Nanobody variants against the growth inhibitor PemK

The target is the growth inhibitor PemK from Bacteroidota: MMYNQGDIVIIKFPFSDLPEVKKRPALVISNDKVNCTGDYLLVQITSKIKNDGLSFKLSPEDFVNNKSLPLESYIRLHKIFLLNSNLILSKATSIKDVCLSEITKNIIKLIN

The starting nanobody, numbered sequentially along its chain, is: EVQLVESGGGLVQPGRSLTLSCAASGFILSLFFMGWYRQAPGKQRELVAAILMDDTGYADSVKGRFTISRDNAKNSIYLQMNSLRPEDTALYYCARIGVSDGESGNVWGQGTQVTVSS

This is the structural model for those sequences.
């Protein structure tokens, strides 16, 4: 497995000859059962504030080794998607286990 | 069964417009990376437009003329093609991109022919 649950990865979007500002981060929420297939279940990260109650703000202390993202970052809890590792450029950072647990709890609340 | 069905192709004059449709069955389209490819005679299949979540992207050759969109209620994607040129003549395919349960990582529709000529 190249990536693990709690990793923040950069999505390889086609036509990615655009500047780095077009890079798209996402959080790996799938566990090893999914990840060993080479497919990953991801949730969108955005720098934009939304007023729909479906955002989880990442604070600097939520990142492992203080390696935060360059912009203020929000998990869009309902924006879940599946990609193969071929469309993931790299791991940018990861979040701490306590933050990951809180995010997954909030996602689960959307389907209970 | 996973299936993609394209429609909306045809013969049109240069400068006119067409809208292609792709209806998906057997999966929830909005959870996946989706795209429109085209293959002109004697050419390799090329990606022209893609959509993932709220993000879209376009090949330089179609940027500003083509628009990809998604309708989640109809489980469908569309390609609005404006200002069509003879070089846009191709077989256009809808695809689900980059998951391991598809052939070569992609699932393909049958294609719909677009012919732009006087």
């Amino acid at each position: 497995m190249m990536y693990n649950q709690g990793d923040i990865v950069i999505i390889k979007f086609p036509f990615s000859d655009l500047p780095e500002v077009k890079k798209r981060p996402a959080l790996v929420i799938s566990n090893d059962k999914v990840n060993c297939t080479g497919d990953y279940l991801l949730v969108q990260i955005t720098s934009k504030i939304k007023n729909d109650g479906l955002s989880f703000k990442l604070s600097p202390e939520d990142f492992v080794n203080n390696k935060s993202l360059p912009l203020e970052s929000y998990i869009r809890l309902h924006k879940i998607f599946l990609l193969n590792s071929n469309l993931i450029l790299s791991k940018a950072t990861s979040i701490k286990d306590v933050c990951l647990s809180e995010i997954t709890k909030n996602i689960i609340k959307l389907i209970n | 069964e996973v299936q993609l069905v394209e429609s909306g192709g045809g013969l049109v004059q240069p400068g006119r417009s067409l809208t292609l449709s792709c209806a998906a069955s057997g999966f929830i389209l909005s959870l996946f990376f989706m795209g429109w490819y085209r293959q002109a005679p004697g050419k390799q299949r090329e990606l022209v437009a893609a959509i993932l979540m709220d993000d879209t992207g376009y090949a330089d050759s179609v940027k500003g003329r083509f628009t990809i969109s998604r309708d989640n209620a109809k489980n469908s994607i569309y390609l609005q093609m404006n200002s069509l040129r003879p070089e846009d003549t191709a077989l256009y395919y809808c695809a689900r991109i980059g998951v391991s349960d598809g052939e070569s990582g992609n699932v393909w529709g049958q294609g719909t022919q677009v012919t732009v000529s006087s």

All structures and outcomes are computed rather than measured, each effect coming from a comparison of predicted interfaces.

The first step is Met53→Trp in the binder's CDR2, where methionine rests against target Lys79 and Phe81. The variant ranks higher and becomes the current lead. Tryptophan keeps both contacts and adds a hydrogen bond to the backbone of target Ile80, while binder Thr56 gains a backbone hydrogen bond to target Lys22. The indole probably helps by combining a broad surface with a donor that methionine lacks.

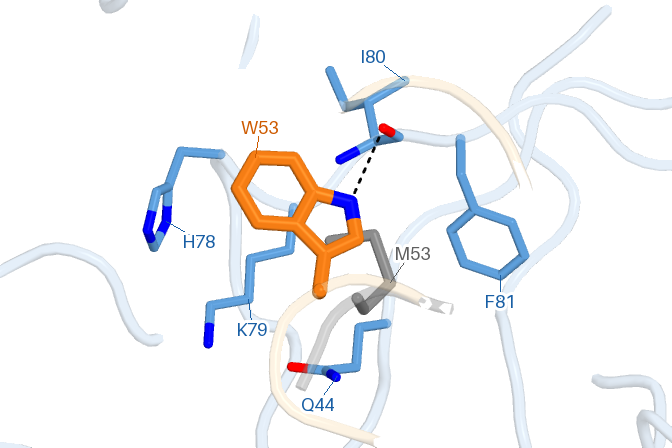
Met53→Trp beside target Lys79, Ile80 and Phe81, with the old side chain gray, the new one orange and target residues blue. These views use one predicted model apiece and draw its polar contacts as dashes; some don't hold up in repeat predictions, and the text doesn't count them.

Ala50→Glu alters a CDR2 residue lying against target Phe13 and Phe15. Predicted affinity decreases sharply, and no reliable binding pose emerges. A larger, charged group is probably hard to bury between these aromatic rings.

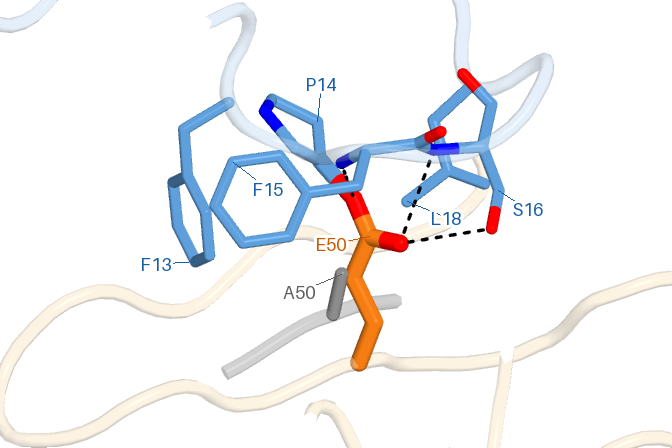
Ala50→Glu near target Phe13, Pro14 and Phe15.

Leu31→Ser/Ser104→Ala involves a CDR1 residue whose backbone hydrogen-bonds to that of target Leu82 and a CDR3 residue with no consistent target contact. The pair ranks far lower, and its placement on the target is uncertain. Serine could make the same backbone bond, so the contacts do not explain the loss.

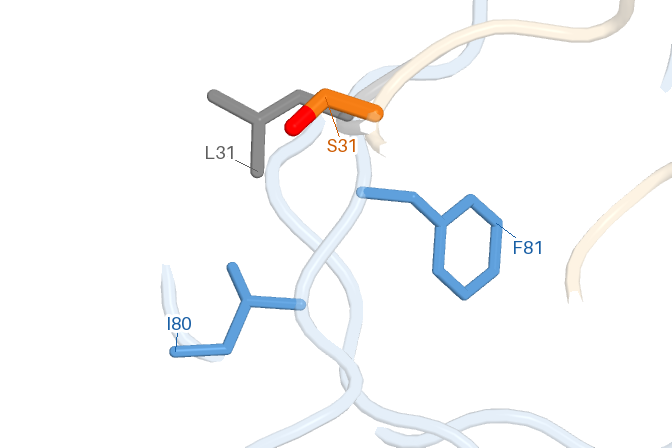
Leu31→Ser with target Ile80 and Phe81.

Ser100→Arg replaces a CDR3 serine that only grazes target Asp39 and Asn84 in the current lead. The calculation disfavors it. Arginine merely brushes target Asn86 and forms no salt bridge with Asp39. Binder Ala50 also loses its contact with target Phe13, and binder Thr56 its bond to target Lys22, suggesting that the long side chain shifts the whole nanobody.

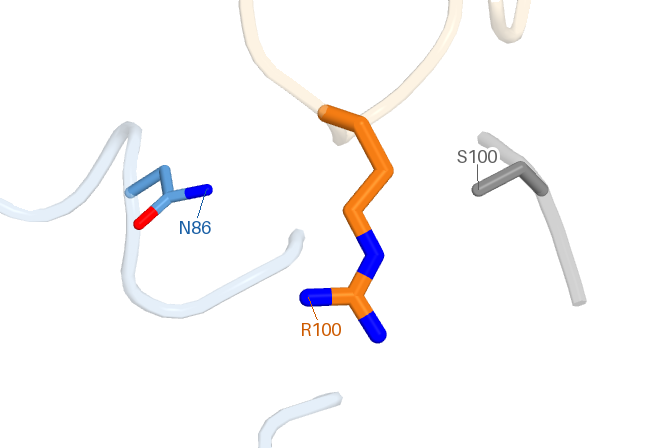
Ser100→Arg near target Asn86, with the earlier binder laid onto the new pose.

Ser100→Asp puts an acid at the same position beside target Asp39 and Asn84. This variant ranks much worse and has no dependable pose. Repulsion between the new carboxylate and Asp39 is a plausible cause.

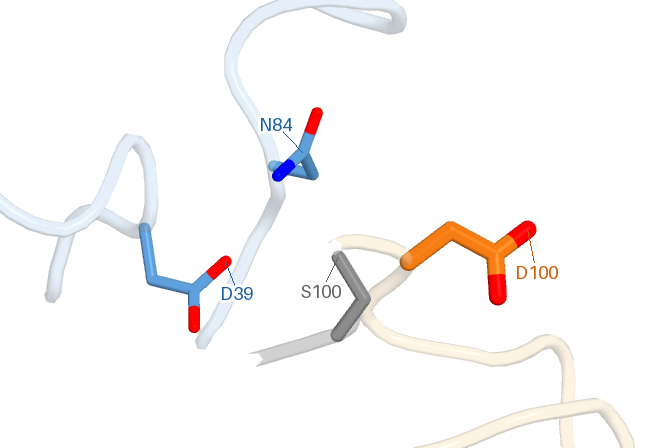
Ser100→Asp with target Asp39 and Asn84.

Asp54→Ser changes the CDR2 residue that forms a salt bridge with target Lys79. It is expected to reduce affinity. The modelled arrangement is uncertain, but losing the charge that complements the lysine is the likely cost.

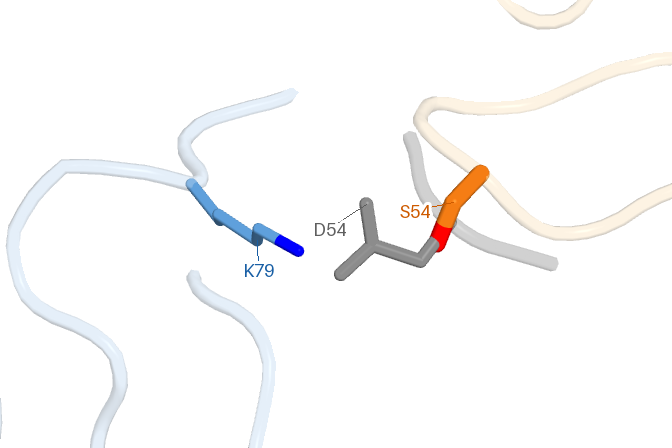
Asp54→Ser beside target Lys79.

Asp54→Pro exchanges the same partner of target Lys79 for a cyclic residue. The design ranks far lower and cannot be placed with confidence. Proline removes the charge, as serine does, and may also distort the loop by restricting its backbone.

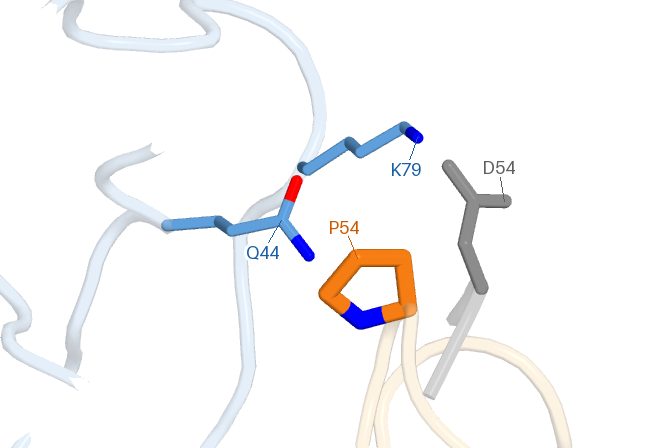
Asp54→Pro near target Gln44 and Lys79, with the variant laid onto the earlier pose.

Asp54→Ser/Gly102→Arg couples a change at that salt bridge with one at a CDR3 glycine lightly touching target Asp39. The calculation strongly disfavors the pair and yields no trustworthy pose. Since Ser54 alone costs less, arginine seems to add a penalty, perhaps through bulk or lost loop flexibility.

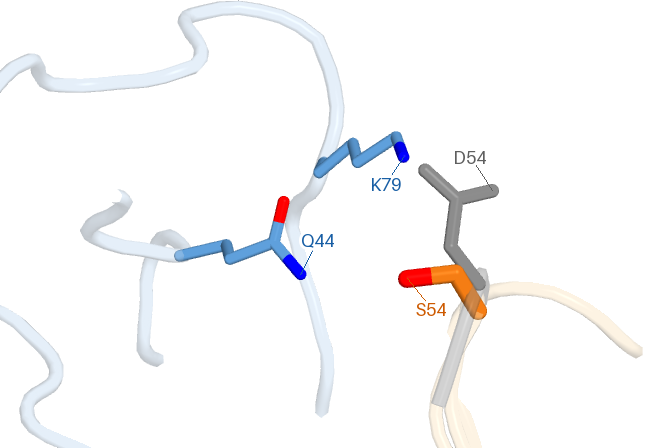
Asp54→Ser with target Gln44 and Lys79.

Phe32→Tyr/Phe33→Met alters neighbors in CDR1. Binder Phe32 lies on target Leu82, and binder Phe33 meets target Phe13, Pro14, Leu83 and Leu87. Predicted affinity increases greatly, and both changes join Trp53 in the current lead. The new residues touch the same partners, so the contacts alone do not explain the gain. Flexible methionine may fit the hydrophobic patch better, and tyrosine may suit a partly exposed site, but neither can be credited separately.

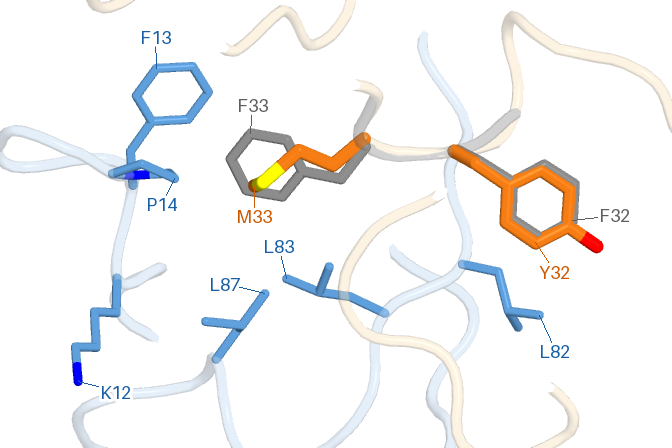
Phe32→Tyr/Phe33→Met among target Phe13, Pro14, Leu82, Leu83 and Leu87.

The next step is Trp53→Met/Ser100→Asp. In the current lead, the tryptophan contacts target Lys79 and bonds to the backbone of target Ile80, while the serine now hydrogen-bonds to target Asp39. The variant ranks far worse, with its pose unresolved. This agrees with the separate comparisons at both positions, and probably reflects a lost indole bond together with repulsion between acids.

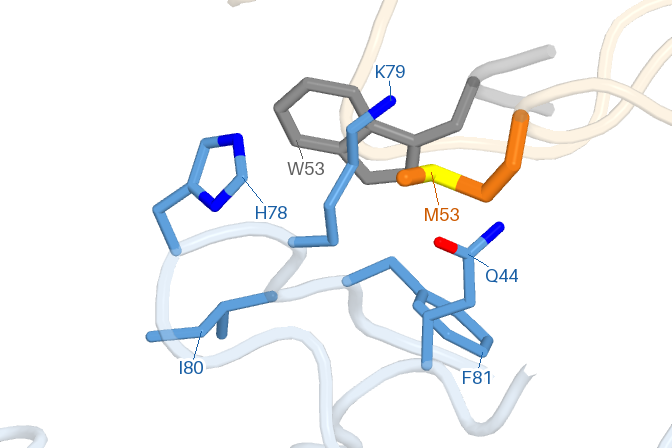
Trp53→Met beside target His78, Lys79, Ile80 and Phe81.

Ile51→Asp/Leu52→Trp changes a CDR2 isoleucine that skims target Phe13 and a leucine that leans on target Phe81. A large decrease in affinity is predicted, and no clear pose is found. Aspartate may destabilize a position that usually faces the nanobody's core, or tryptophan may crowd the interface.

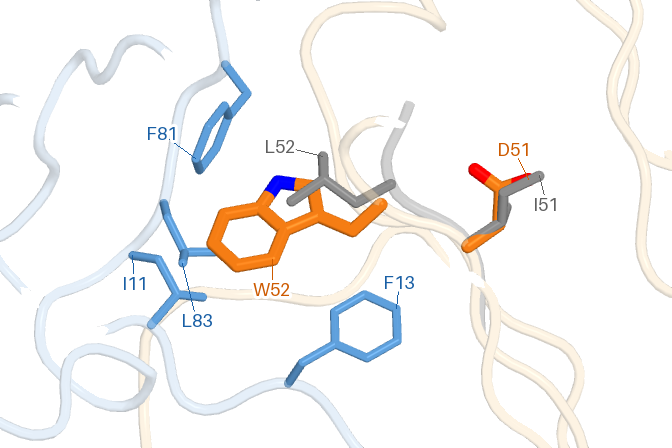
Ile51→Asp/Leu52→Trp near target Ile11, Phe13, Phe81 and Leu83, with the variant laid onto the earlier pose.

Gly57→Val adds a side chain where CDR2 makes only glancing contact with target Phe13, Pro14, Phe15 and Lys22. The change is favored by the calculation and is carried forward. Valine sits against Phe13, Phe15 and Lys22, probably filling space that glycine leaves empty. Elsewhere, binder Ala50 trades target Pro14 for Phe15, binder Trp53 gains target His78, and binder Met33 loses target Pro14 and Leu87. Binder Asp60 also comes near the like charge of target Asp17.

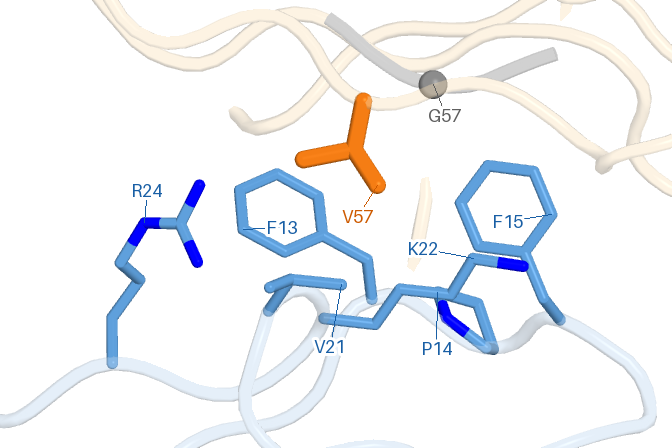
Gly57→Val with target Phe13, Pro14, Phe15 and Lys22.

Leu52→Arg replaces a leucine that now contacts both target Phe13 and Phe81. It ranks far below the current lead. Arginine still reaches both rings, but probably pays heavily for burying its charge. Binder Met33 shifts from target Leu83 to Pro14, and binder Ala59 leaves target Phe15. A new backbone bond from binder Val99 to target Asn84 does not compensate, nor does the separation of binder Asp60 from target Asp17.

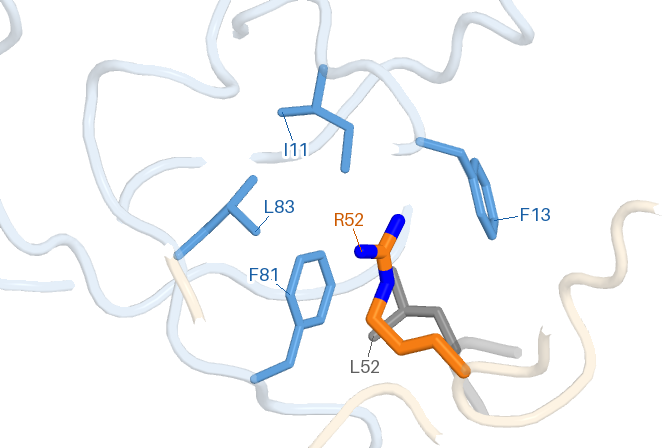
Leu52→Arg among target Ile11, Phe13, Phe81 and Leu83.

Asp54→Ser is now applied to the current lead, where the aspartate hydrogen-bonds to target Gln44 as well as pairing with target Lys79. Predicted affinity decreases. Serine hydrogen-bonds to Lys79, apparently an incomplete substitute for the salt bridge and the Gln44 bond.

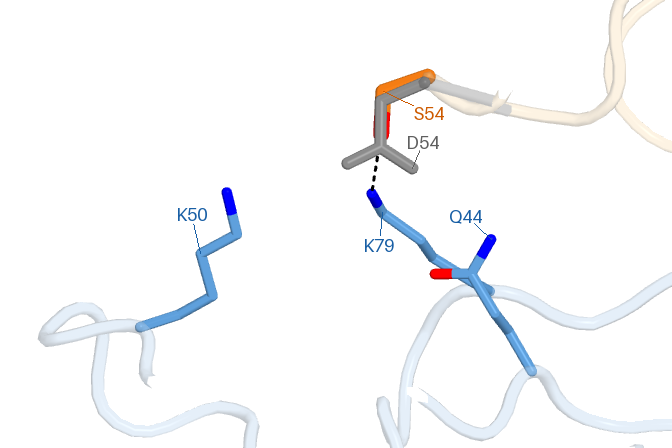
Asp54→Ser near target Gln44, Lys50 and Lys79.

Asp55→Pro/Ile97→Leu alters a CDR2 aspartate that lies against target Phe13 and forms a salt bridge with target Arg24, along with a CDR3 isoleucine touching target Pro14. The pair ranks much lower and lacks a reliable pose. Loss of the salt bridge and strain from proline are likely causes, although the leucine may contribute.

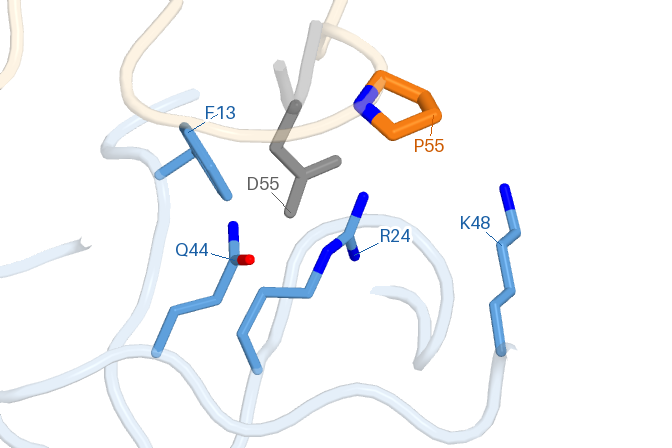
Asp55→Pro near target Phe13 and Arg24, with the variant laid onto the earlier pose.

Leu31→Ala/Met33→Phe changes the CDR1 leucine that pairs with the backbone of target Leu82 and the methionine resting on target Phe13 and Leu83. It is expected to reduce affinity greatly, and the binding geometry is uncertain. The rigid ring may fit less well than methionine, or leucine may be needed to support the loop, but this step cannot distinguish the two.

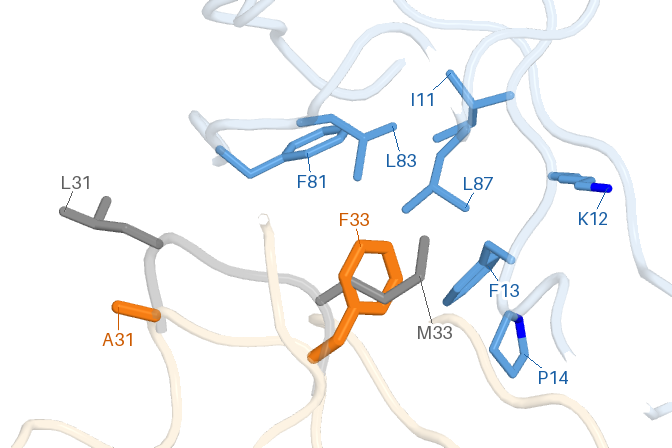
Leu31→Ala/Met33→Phe with target Phe13, Pro14, Phe81 and Leu83.

Gly98→Thr replaces a CDR3 glycine whose backbone hydrogen-bonds to that of target Asn84. The variant ranks worse. Threonine keeps only a faint contact with Asn84, and binder Ala50 loses target Phe15. A branched side chain probably hinders the close approach of the two backbones.

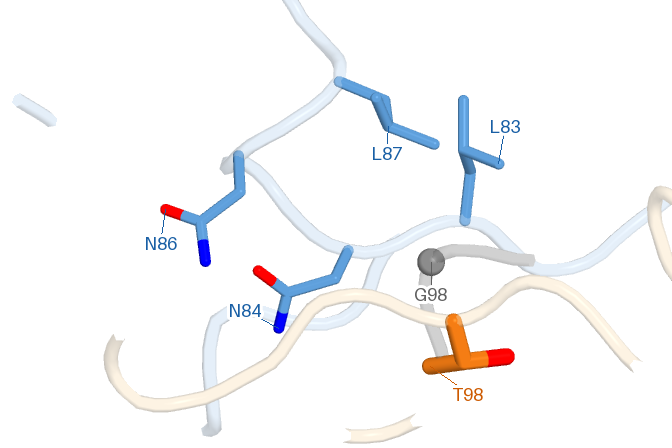
Gly98→Thr beside target Leu83, Asn84, Asn86 and Leu87.

Leu31→Lys/Val57→Tyr changes the backbone partner of target Leu82 together with the valine set against target Phe13, Phe15 and Lys22. The calculation strongly disfavors this design and cannot position it reliably. Tyrosine may be too large for the space valine fills, though every pair that replaces binder Leu31 has fared badly.

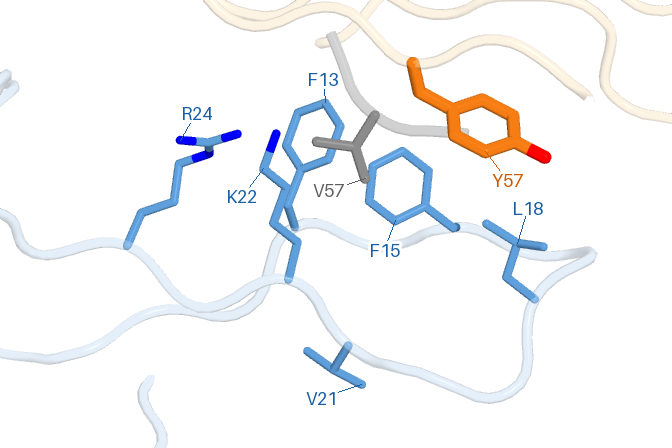
Val57→Tyr near target Phe13, Phe15, Lys22 and Arg24.

Leu52→Val shortens the side chain that meets target Phe13 and Phe81. It ranks lower. Valine retains both partners, so the cost may lie in looser packing against their rings.

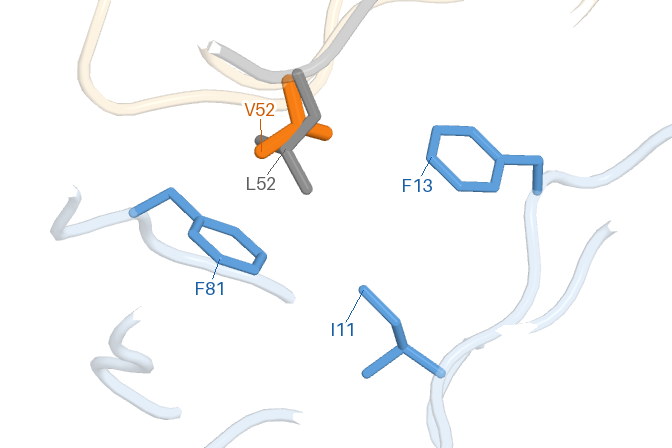
Leu52→Val with target Ile11, Phe13 and Phe81.

The best design overall carries Phe32→Tyr/Phe33→Met/Met53→Trp/Gly57→Val and ranks far higher than the start: EVQLVESGGGLVQPGRSLTLSCAASGFILSLYMMGWYRQAPGKQRELVAAILWDDTVYADSVKGRFTISRDNAKNSIYLQMNSLRPEDTALYYCARIGVSDGESGNVWGQGTQVTVSS

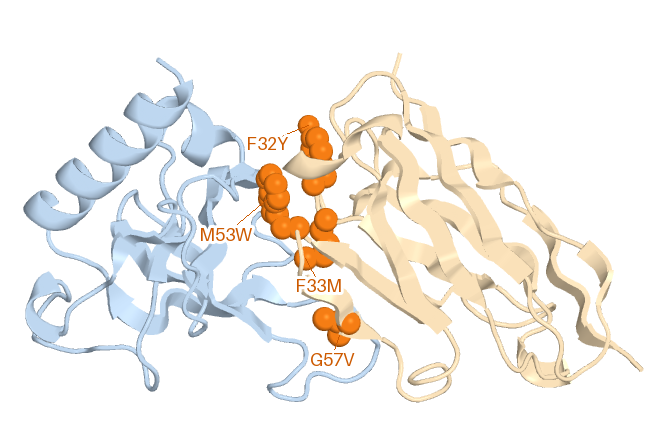
The final complex, with the target pale blue, the binder pale orange and the side chains that differ from the start as orange spheres.

The predictions favor a binder that covers the hydrophobic surface around target Phe13, Phe15, Phe81 and Leu83 with nonpolar side chains of matching size: alanine at 50, leucine at 52 and valine at 57. Binder Tyr32 and Met33 are favored as a pair, the first on target Leu82 and the second on target Phe13 and Leu83. At binder position 53, tryptophan offers both packing and a hydrogen bond to the target backbone.

Around this surface, the predictions favor binder Asp54 facing target Lys79 and, on less direct evidence, binder Asp55 facing target Arg24. Binder Leu31 and Gly98 pair with the backbones of target Leu82 and Asn84 and are best retained, although Leu31 is never changed alone. The changes to avoid are charges at binder positions 50 and 52, a shorter side chain at 52, arginine or aspartate in place of Ser100, and proline at 54 and probably at 55.